# A helical minibinder against a Phyllobacteriaceae transglutaminase

The target is a transglutaminase from Phyllobacteriaceae, possibly a single domain of it: MMTTSAVVGGVFGSVAIPMKNFPISSRWRPIYQRINACMARGSCVDPKMDAILRDADTKGFFQKLALVNVRVNALVKYSRDRANYGALDHWATPDETLSLRSGDCEDYAILKMAGLARIGVPLQSMSLVILHDSHRQVFHAVLSVSTSNGNYVLDNLSNEVRKDTALTSYVPLYSLSTERAWIHGSRSVSGQLARIDGGFGSVAPGEGPETADRPSTSGSADFKLRAAINSL

The starting design is a 75-residue minibinder: NETPAEAFRREAQETLDEQERNSGGFTEKTKRAIRNVKRYLERVKEKAGELTEEEQISETESILRERLWALQQNQ

In silico complex, binder last:
Amino acid sequence: MMTTSAVVGGVFGSVAIPMKNFPISSRWRPIYQRINACMARGSCVDPKMDAILRDADTKGFFQKLALVNVRVNALVKYSRDRANYGALDHWATPDETLSLRSGDCEDYAILKMAGLARIGVPLQSMSLVILHDSHRQVFHAVLSVSTSNGNYVLDNLSNEVRKDTALTSYVPLYSLSTERAWIHGSRSVSGQLARIDGGFGSVAPGEGPETADRPSTSGSADFKLRAAINSL
Amino acid sequence: NETPAEAFRREAQETLDEQERNSGGFTEKTKRAIRNVKRYLERVKEKAGELTEEEQISETESILRERLWALQQNQ
């Protein structure tokens, strides 16, 4: 019998550590608070979602995951425009996504988490995982459900619920569960399209030994850190 | 009155300090690499007045991810 287990941070085969002061927690906290509030009877009412959850509540554990994944994927229309207009700083609450019938990848994952929590999947067994899709070269977000049989991934891009180990192109960056945040080890974030303009990730050509004249933003802290680690 | 970037960098430094204290079994090469990474975080702190808060956070994340990736490769 497959059972849930608490998230310990190692999804997608990564090494991860919890961080109390991770800045993304400020974006996550109101979402988590709303997910909790949505578990109360009479909160976050939506007839179509409620019907989905009543049906899923009659199923065995894996079928709960599969049914919620398929039905939420069908209920919500994908909207890339929210991500393209700087809406990356705003994650929708479950009831906002339900009201709009539209959202980006994190909004799907958040809604699925809220739905599964209402039908008995413990919140501490679920995490929102922010990742880099190394095949598509984009940031992405999925729901991971931790079980005695490994981690199952609910993804708006697939109606199939797969194990994280089957998704070798997904490189986790951070994950969020309850009030906890994890940072994950990764090198793939340095891909061409994943660079953030104006950060330390901007490469200063011709870097040699440390010098006093290095510009504050042109030196690559990421490059020097990588070089230091590789000298092991 | 600590900013979010400062709190995050402080926690990152504490994590690296703990790894160094728990480095029994690590080679001297690995111990030197940990010390080098800690020096880099101090440099981010020194340059904080020249960076936005978002830039400070991004650099601290990059440092931590690379260190964790290195640990992952040594298992």
């Amino acid at each position: 019998m497959m059972t849930t287990s608490a998230v310990v941070g190692g999804v997608f085969g990564s090494v991860a550590i919890p961080m109390k002061n991770f800045p993304i927690s400020s974006r996550w906290r109101p979402i988590y608070q709303r997910i909790n509030a949505c578990m109360a009877r009479g909160s976050c009412v939506d007839p179509k979602m409620d019907a989905i959850l009543r049906d899923a509540d009659t199923k065995g554990f894996f079928q709960k995951l599969a049914l919620v994944n398929v039905r939420v994927n069908a209920l919500v229309k994908y909207s890339r425009d929210r991500a393209n207009y700087g809406a990356l700083d705003h994650w929708a609450t479950p009831d906002e996504t339900l009201s709009l019938r539209s959202g980006d990848c994190e909004d799907y994952a958040i809604l699925k988490m809220a739905g599964l929590a209402r039908i008995g999947v413990p919140l501490q067994s679920m995490s929102l995982v922010i990742l880099h899709d190394s095949h598509r070269q984009v940031f992405h977000a999925v729901l991971s459900v931790s079980t005695s049989n490994g981690n199952y991934v609910l993804d708006n891009l697939s109606n199939e619920v797969r194990k994280d180990t089957a998704l070798t192109s997904y490189v986790p960056l951070y994950s969020l569960s309850t009030e906890r945040a994890w940072i994950h080890g990764s090198r793939s974030v340095s891909g061409q399209l994943a660079r953030i303009d104006g950060g330390f990730g901007s490469v200063a050509p011709g870097e040699g030994p440390e010098t006093a004249d290095r510009p504050s933003t042109s030196g690559s802290a990421d490059f020097k850190l990588r070089a230091a680690i590789n000298s092991l | 009155n600590e900013t979010p970037a400062e709190a995050f960098r402080r926690e990152a430094q504490e994590t690296l300090d703990e790894q160094e204290r728990n480095s029994g079994g690590f080679t001297e090469k690995t111990k030197r690499a940990i010390r080098n990474v800690k020096r880099y975080l101090e440099r981010v702190k020194e340059k904080a007045g020249e960076l936005t808060e978002e830039e400070q956070i991004s650099e601290t994340e990059s440092i931590l991810r690379e260190r964790l990736w290195a640990l992952q490769q040594n298992q």

The site is a largely hydrophobic surface formed by target strand residues V15, I17, M19, L173, Y174 and I183, together with F22, P23 and F200. Target loops at K20–N21 and S186–R187 add polar groups. The binder covers the site with helices 1 and 3.

All structures and changes in binding here are computed, and none has been checked by experiment. Each mutant is made from, and compared with, the working design, meaning the best one so far. Mutations always refer to the binder.

## The early and middle turns of helix 3

E61F replaces a glutamate that lies against target F22 and I183. The mutant is predicted to bind better, and it becomes the working design. The phenylalanine keeps both neighbors and also reaches target L173, Y174 and F200. The binder shifts, bringing its F8 against target I183 and rearranging the hydrogen bonds of its R65. The likely reason for the gain is that an aromatic ring fills this hydrophobic patch without the cost of stripping water from a carboxylate.

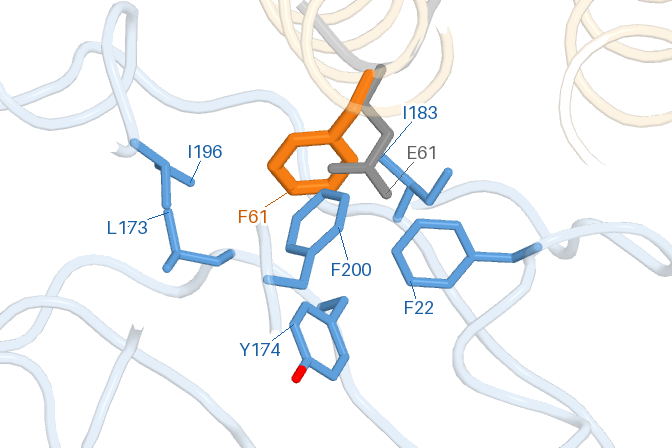
E61F among target F22, L173, Y174, I183 and F200, with the old side chain in gray, the new one in orange and target residues in blue. Throughout, dashed lines are the polar contacts of just the one model drawn; only those that persist from model to model count as bonds in the text.

F61Y adds a hydroxyl to that ring and comes with I63Y, at a position with no lasting target contact. The predicted effect is negative. In an altered pose, binder Y61 hydrogen-bonds to the backbone of target L173 but loses the packing against L173 and Y174. Accommodating the hydroxyl may cost more than the bond returns, although I63Y, still out of contact, could also be responsible.

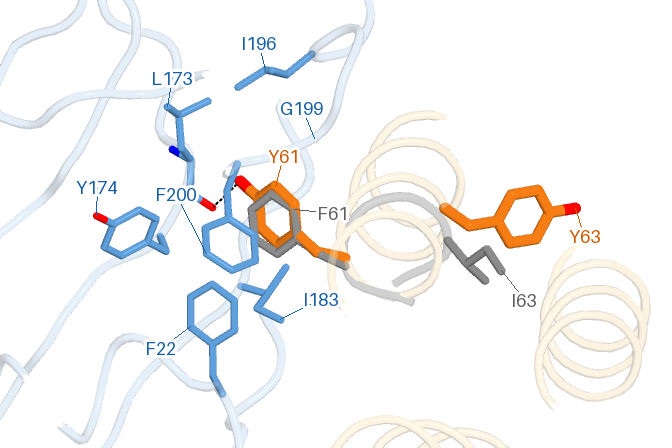
F61Y and I63Y, with the old binder laid onto the new pose, near target F22, L173, Y174, I183 and F200.

E55K and I57V change a glutamate with no regular partner and an isoleucine resting on target P23. Predicted binding is about the same, so neither is kept. Binder K55 forms a salt bridge with target D222, and V57 touches target P23 and F200, while binder Q72 loses its hydrogen bond to the target V15 backbone. These changes may cancel, or each may simply be worth little.

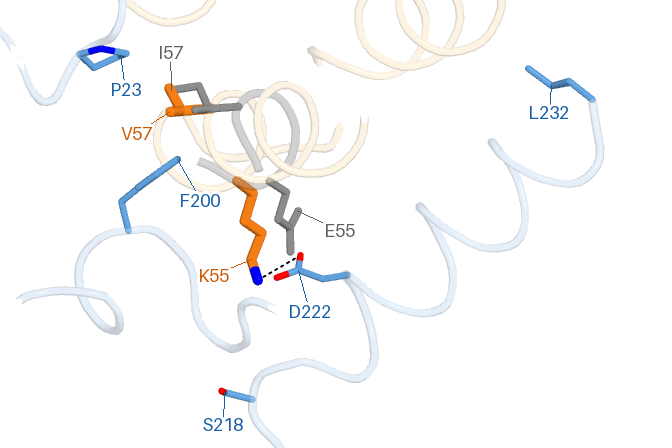
E55K and I57V with target P23, F200 and D222.

## The margins of helices 1 and 3

A12M lengthens a helix 1 alanine that only grazes target M19. This mutant is predicted to bind far worse. It cannot be placed reliably on the target, so there are no new contacts to interpret. Possibly methionine needs more room than the position offers, either against the target or between the binder's own helices.

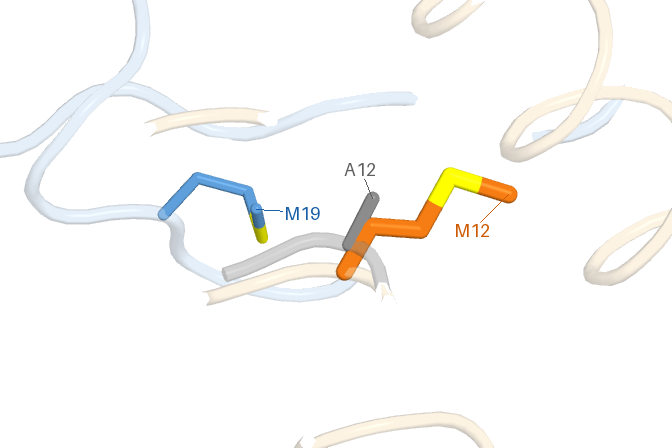
A12M beside target M19.

E55P and E59W replace two helix 3 glutamates, neither consistently touching the target. The pair is computed to be strongly unfavorable. Binder W59 finds target L225, but the pose moves, separating binder L64 from target M19 and binder L68 from target I183. Proline lacks the amide hydrogen that helices use for hydrogen bonding and may distort this one, or the tryptophan may draw the binder out of position.

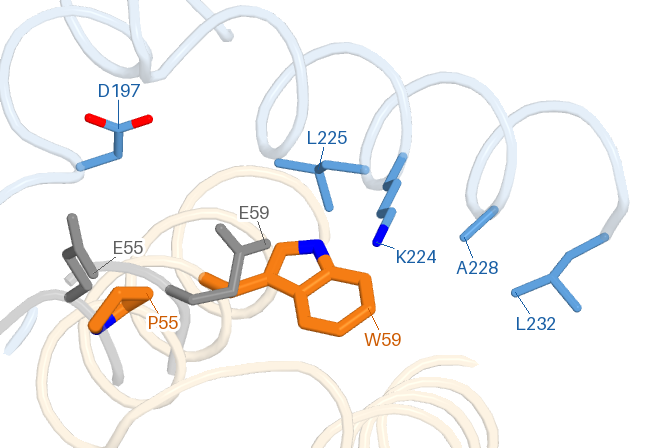
E55P and E59W with target D197, K224, L225, A228 and L232.

## The C-terminal end of helix 3

Y40R alters a helix 2 residue outside the interface, and L68A shortens a leucine that sits on target I17, I183 and G185. Together they have a positive predicted effect, and both enter the working design. Binder A68 now meets target V15 and I17, while R40 stays out of contact. Binder T15 leaves target I17, and binder Q72 loses its bond to the target V15 backbone. A small side chain may seat the helix more comfortably against the strands, but an effect of R40 on the binder's fold or charge cannot be excluded.

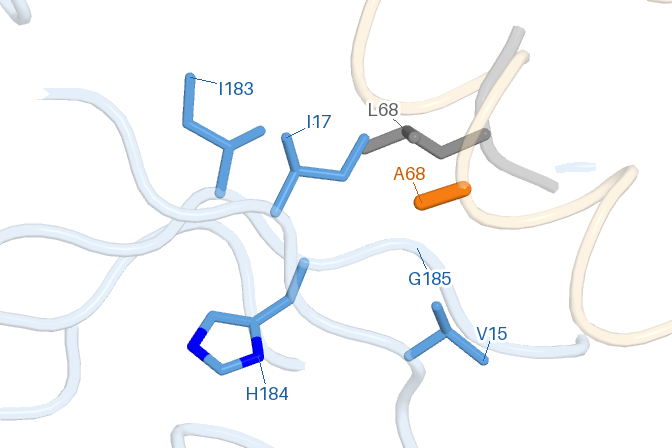
L68A facing target V15, I17, I183, H184 and G185.

W69F reduces an aromatic side chain lying along target S186, R187 and L193. The predicted effect is neutral, and tryptophan stays. Phenylalanine holds on to target S186 and R187 but no longer reaches L193, which suggests that the smaller ring covers the useful part of this loop.

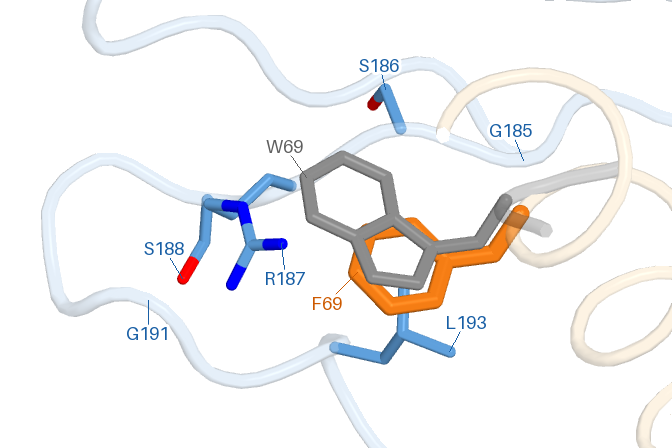
W69F beside target G185, S186, R187 and L193.

## Along target I17 to N21

E11Y replaces a glutamate that lies against target M19 and K20 and hydrogen-bonds to the K20 and N21 backbone and the N21 side chain. The mutant is predicted to bind worse. Tyrosine keeps a bond to K20 and spreads over target M19, N21, F22 and P23, but the bonds to N21 disappear. As the binder shifts, its E18 gains a salt bridge to target K20, while its F8 loses target M19 and I183. A compact carboxylate probably matches this loop in a way that a bulky phenol cannot.

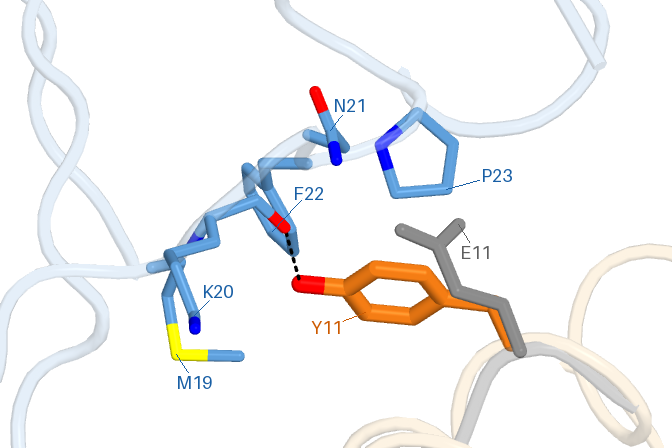
E11Y, with the old binder laid onto the new pose, along target M19 to P23.

T15V swaps a hydroxyl for a methyl on a threonine touching target M19. Computed binding hardly changes, and the mutation is set aside. The valine contacts target I17 instead, and binder Q72 loses a hydrogen bond to the target G13 backbone. Exchanging one hydrophobic neighbor for another appears to be an even trade.

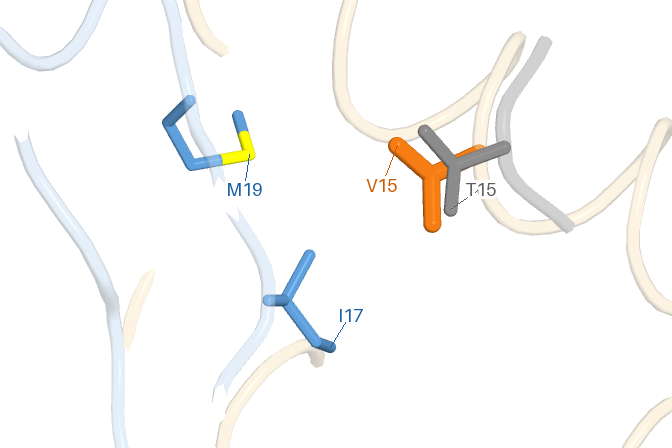
T15V with target I17 and M19.

R67L replaces a helix 3 arginine that leans on target I17. It is computed to be favorable and joins the working design. Leucine touches the same isoleucine, and binder Q72 regains its bond to the target V15 backbone. Since that bond was lost earlier without an evident penalty, the likelier explanation is that an uncharged, aliphatic side chain suits target I17 better.

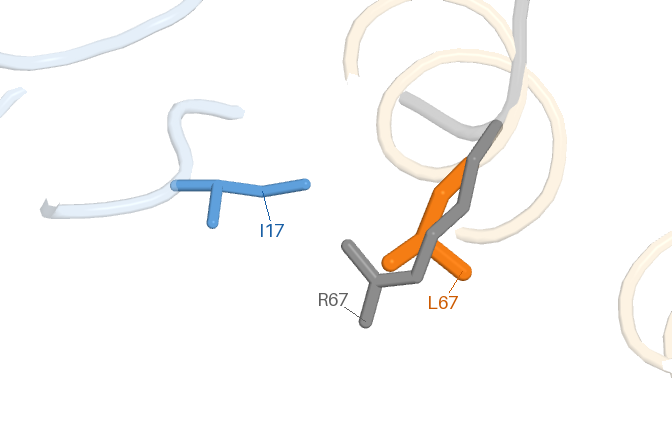
R67L next to target I17.

## Binder position 65 and the surrounding helical faces

R65L removes an arginine that hydrogen-bonds to the target backbone at P172, H184, S186 and A194 and lies against target L173 and L193. Predicted binding stays level, so the working design is unchanged. Leucine gives up those bonds and contacts target L173 and I183, with small rearrangements around binder T15, A68 and Q72. Hydrophobic contact may compensate, or the arginine's bonds may offer little advantage over bonds to water.

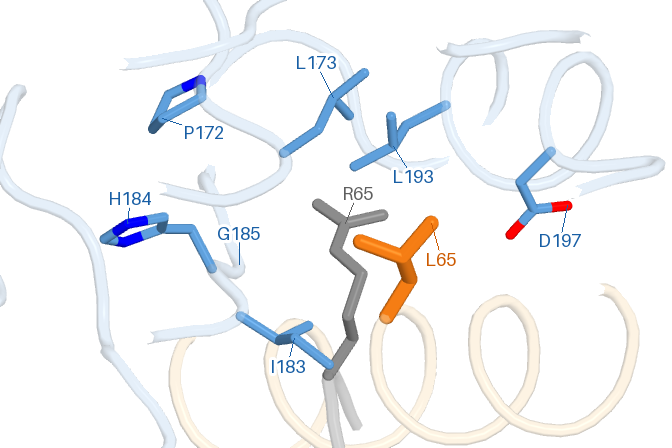
R65L among target P172, L173, I183, H184 and L193.

E11H and A68F alter both the glutamate bonded to target K20 and N21 and the alanine facing target V15 and I17. The predicted effect is strongly negative, and no dependable model of the complex emerges. Histidine may fail to reproduce the glutamate's bonds, and phenylalanine may crowd the strands. Both ideas fit the earlier mutants at these positions, but the pair does not separate them.

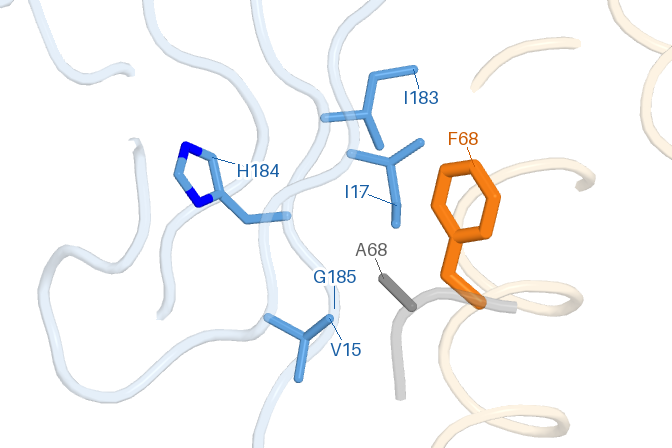
A68F with target V15, I17, I183, H184 and G185.

R65K keeps the positive charge but removes the guanidinium group from the residue bonded to target P172, H184, S186 and A194. The mutation is computed to be neutral and is not adopted. Lysine bonds to the target H184 backbone and to S186, so the arginine's wider network seems dispensable.

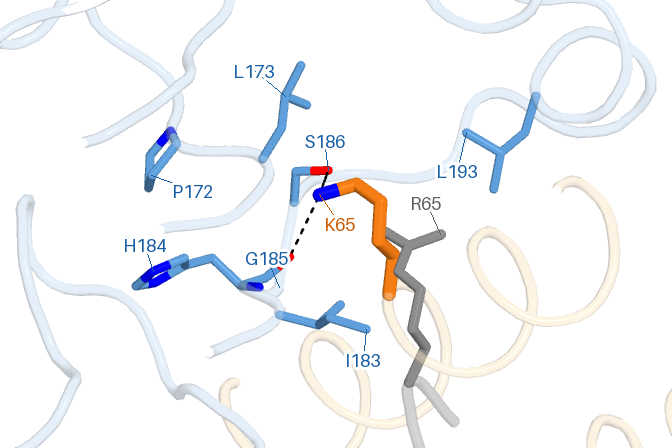
R65K near target P172, L173, H184 and S186.

P4Y and T15Y put tyrosines into helix 1, where the proline just brushes target P23 and the threonine contacts target M19. The mutant is predicted to bind about as well, and neither change is retained. Binder Y4 remains marginal, Y15 spans target I17 and M19, and binder L64 also picks up I17. Binder position 15 apparently has room for a ring, though the extra contact brings no clear benefit in this pair.

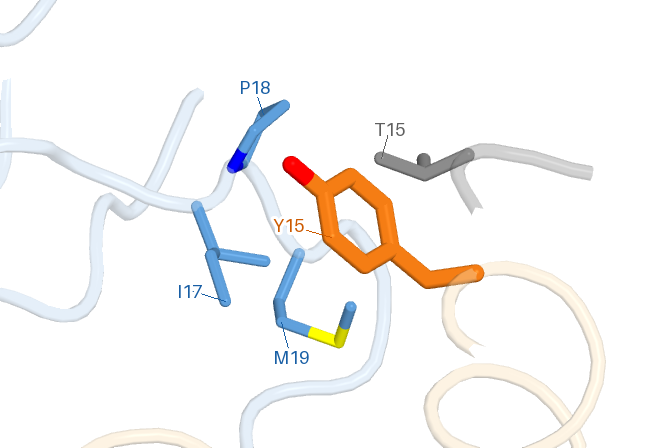
T15Y alongside target I17, P18 and M19.

R65S cuts back the long side chain that reaches target L173, L193 and the nearby backbone. There is no appreciable predicted effect, and arginine remains. Serine keeps only the bond to the target H184 backbone, and binder Q72 loses its bond to target G13. Side-chain length seems to matter little here.

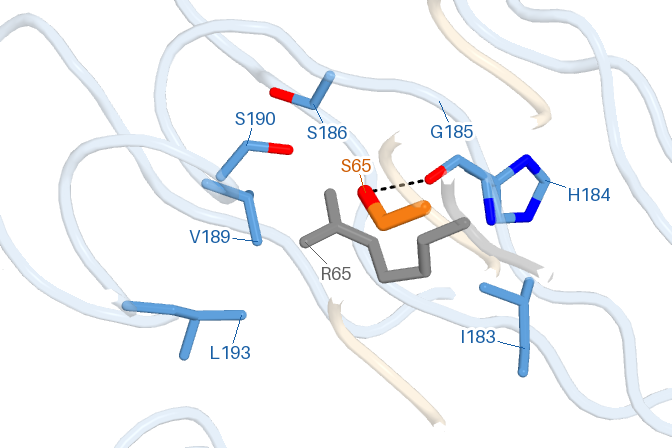
R65S with target I183, H184, G185 and S186.

S58A takes the hydroxyl from a serine that skims target G199 and F200. Computed binding is essentially unchanged, and serine is retained. Alanine has no persistent target contact, consistent with a peripheral position that contributes little either way.

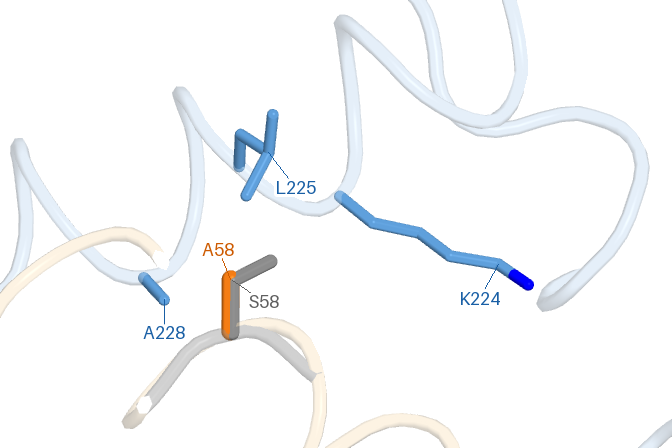
S58A, with the old binder laid onto the new pose, and target K224, L225 and A228.

R65E reverses the charge of the residue bonded to the target backbone at P172, H184, S186 and A194. The predicted effect is again neutral, and the mutation is not carried forward. Glutamate merely rests against target S186, and binder Q72 lets go of target G13. With leucine, lysine, serine and glutamate all tolerated, neither the arginine's charge nor its bonds appear to add much.

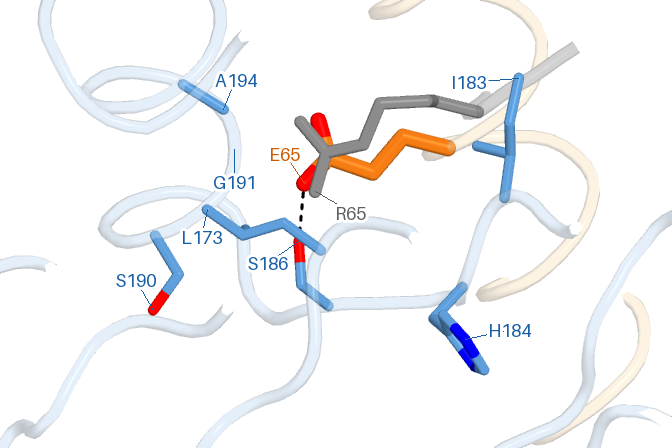
R65E near target L173, I183, H184, S186 and A194.

F8Q puts a polar amide in place of the helix 1 ring nestled among target M19, F22, P23 and I183. The mutant is predicted to bind worse. Glutamine keeps only P23, and binder T15 loses target M19, although binder R65 gains contact with target I183. The penalty probably comes from leaving this hydrophobic cluster poorly covered.

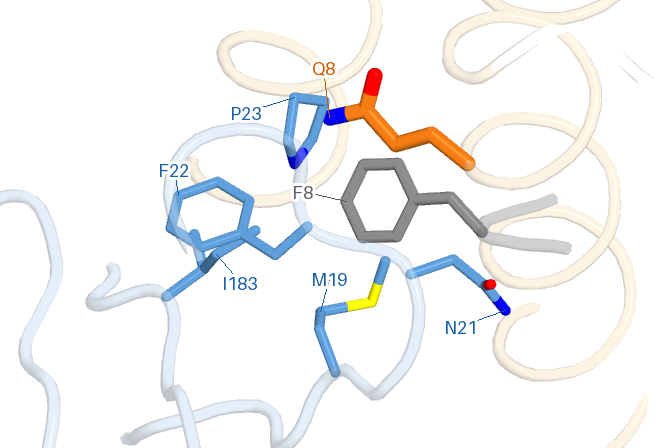
F8Q among target M19, N21, F22, P23 and I183.

## The interface as a whole

The best design carries Y40R, E61F, R67L and L68A, has a confidently modelled interface, and is predicted to bind far better than the start: NETPAEAFRREAQETLDEQERNSGGFTEKTKRAIRNVKRRLERVKEKAGELTEEEQISETFSILRELAWALQQNQ

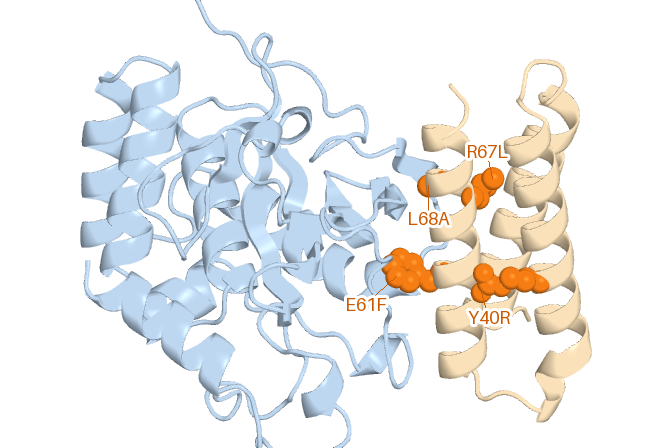
The final complex, with the target in pale blue, the binder in pale orange and side chains that differ from the start as orange spheres.

The predictions favor a hydrophobic core built on phenylalanines at binder positions 8 and 61, which share target F22 and I183 and between them cover M19, P23, L173, Y174, I196 and F200. Binder I57 and L64 flank this core. Toward target V15 and I17, they favor leucine at binder position 67 and probably a small residue at 68, although that position was only changed alongside others. The polar contact with the best support is binder E11 against the target K20–N21 loop.

Binder positions 15, 58 and 65 tolerate the replacements tried, and either tryptophan or phenylalanine serves at 69. Position 65 shows that a rich set of modelled hydrogen bonds need not mark an important residue. The predictions argue against polar replacements for the core phenylalanines, a ring at 11 and a long side chain at 12. Less certainly, because the evidence comes from paired mutations, they also disfavor bulk at 68 and proline at 55 or tryptophan at 59.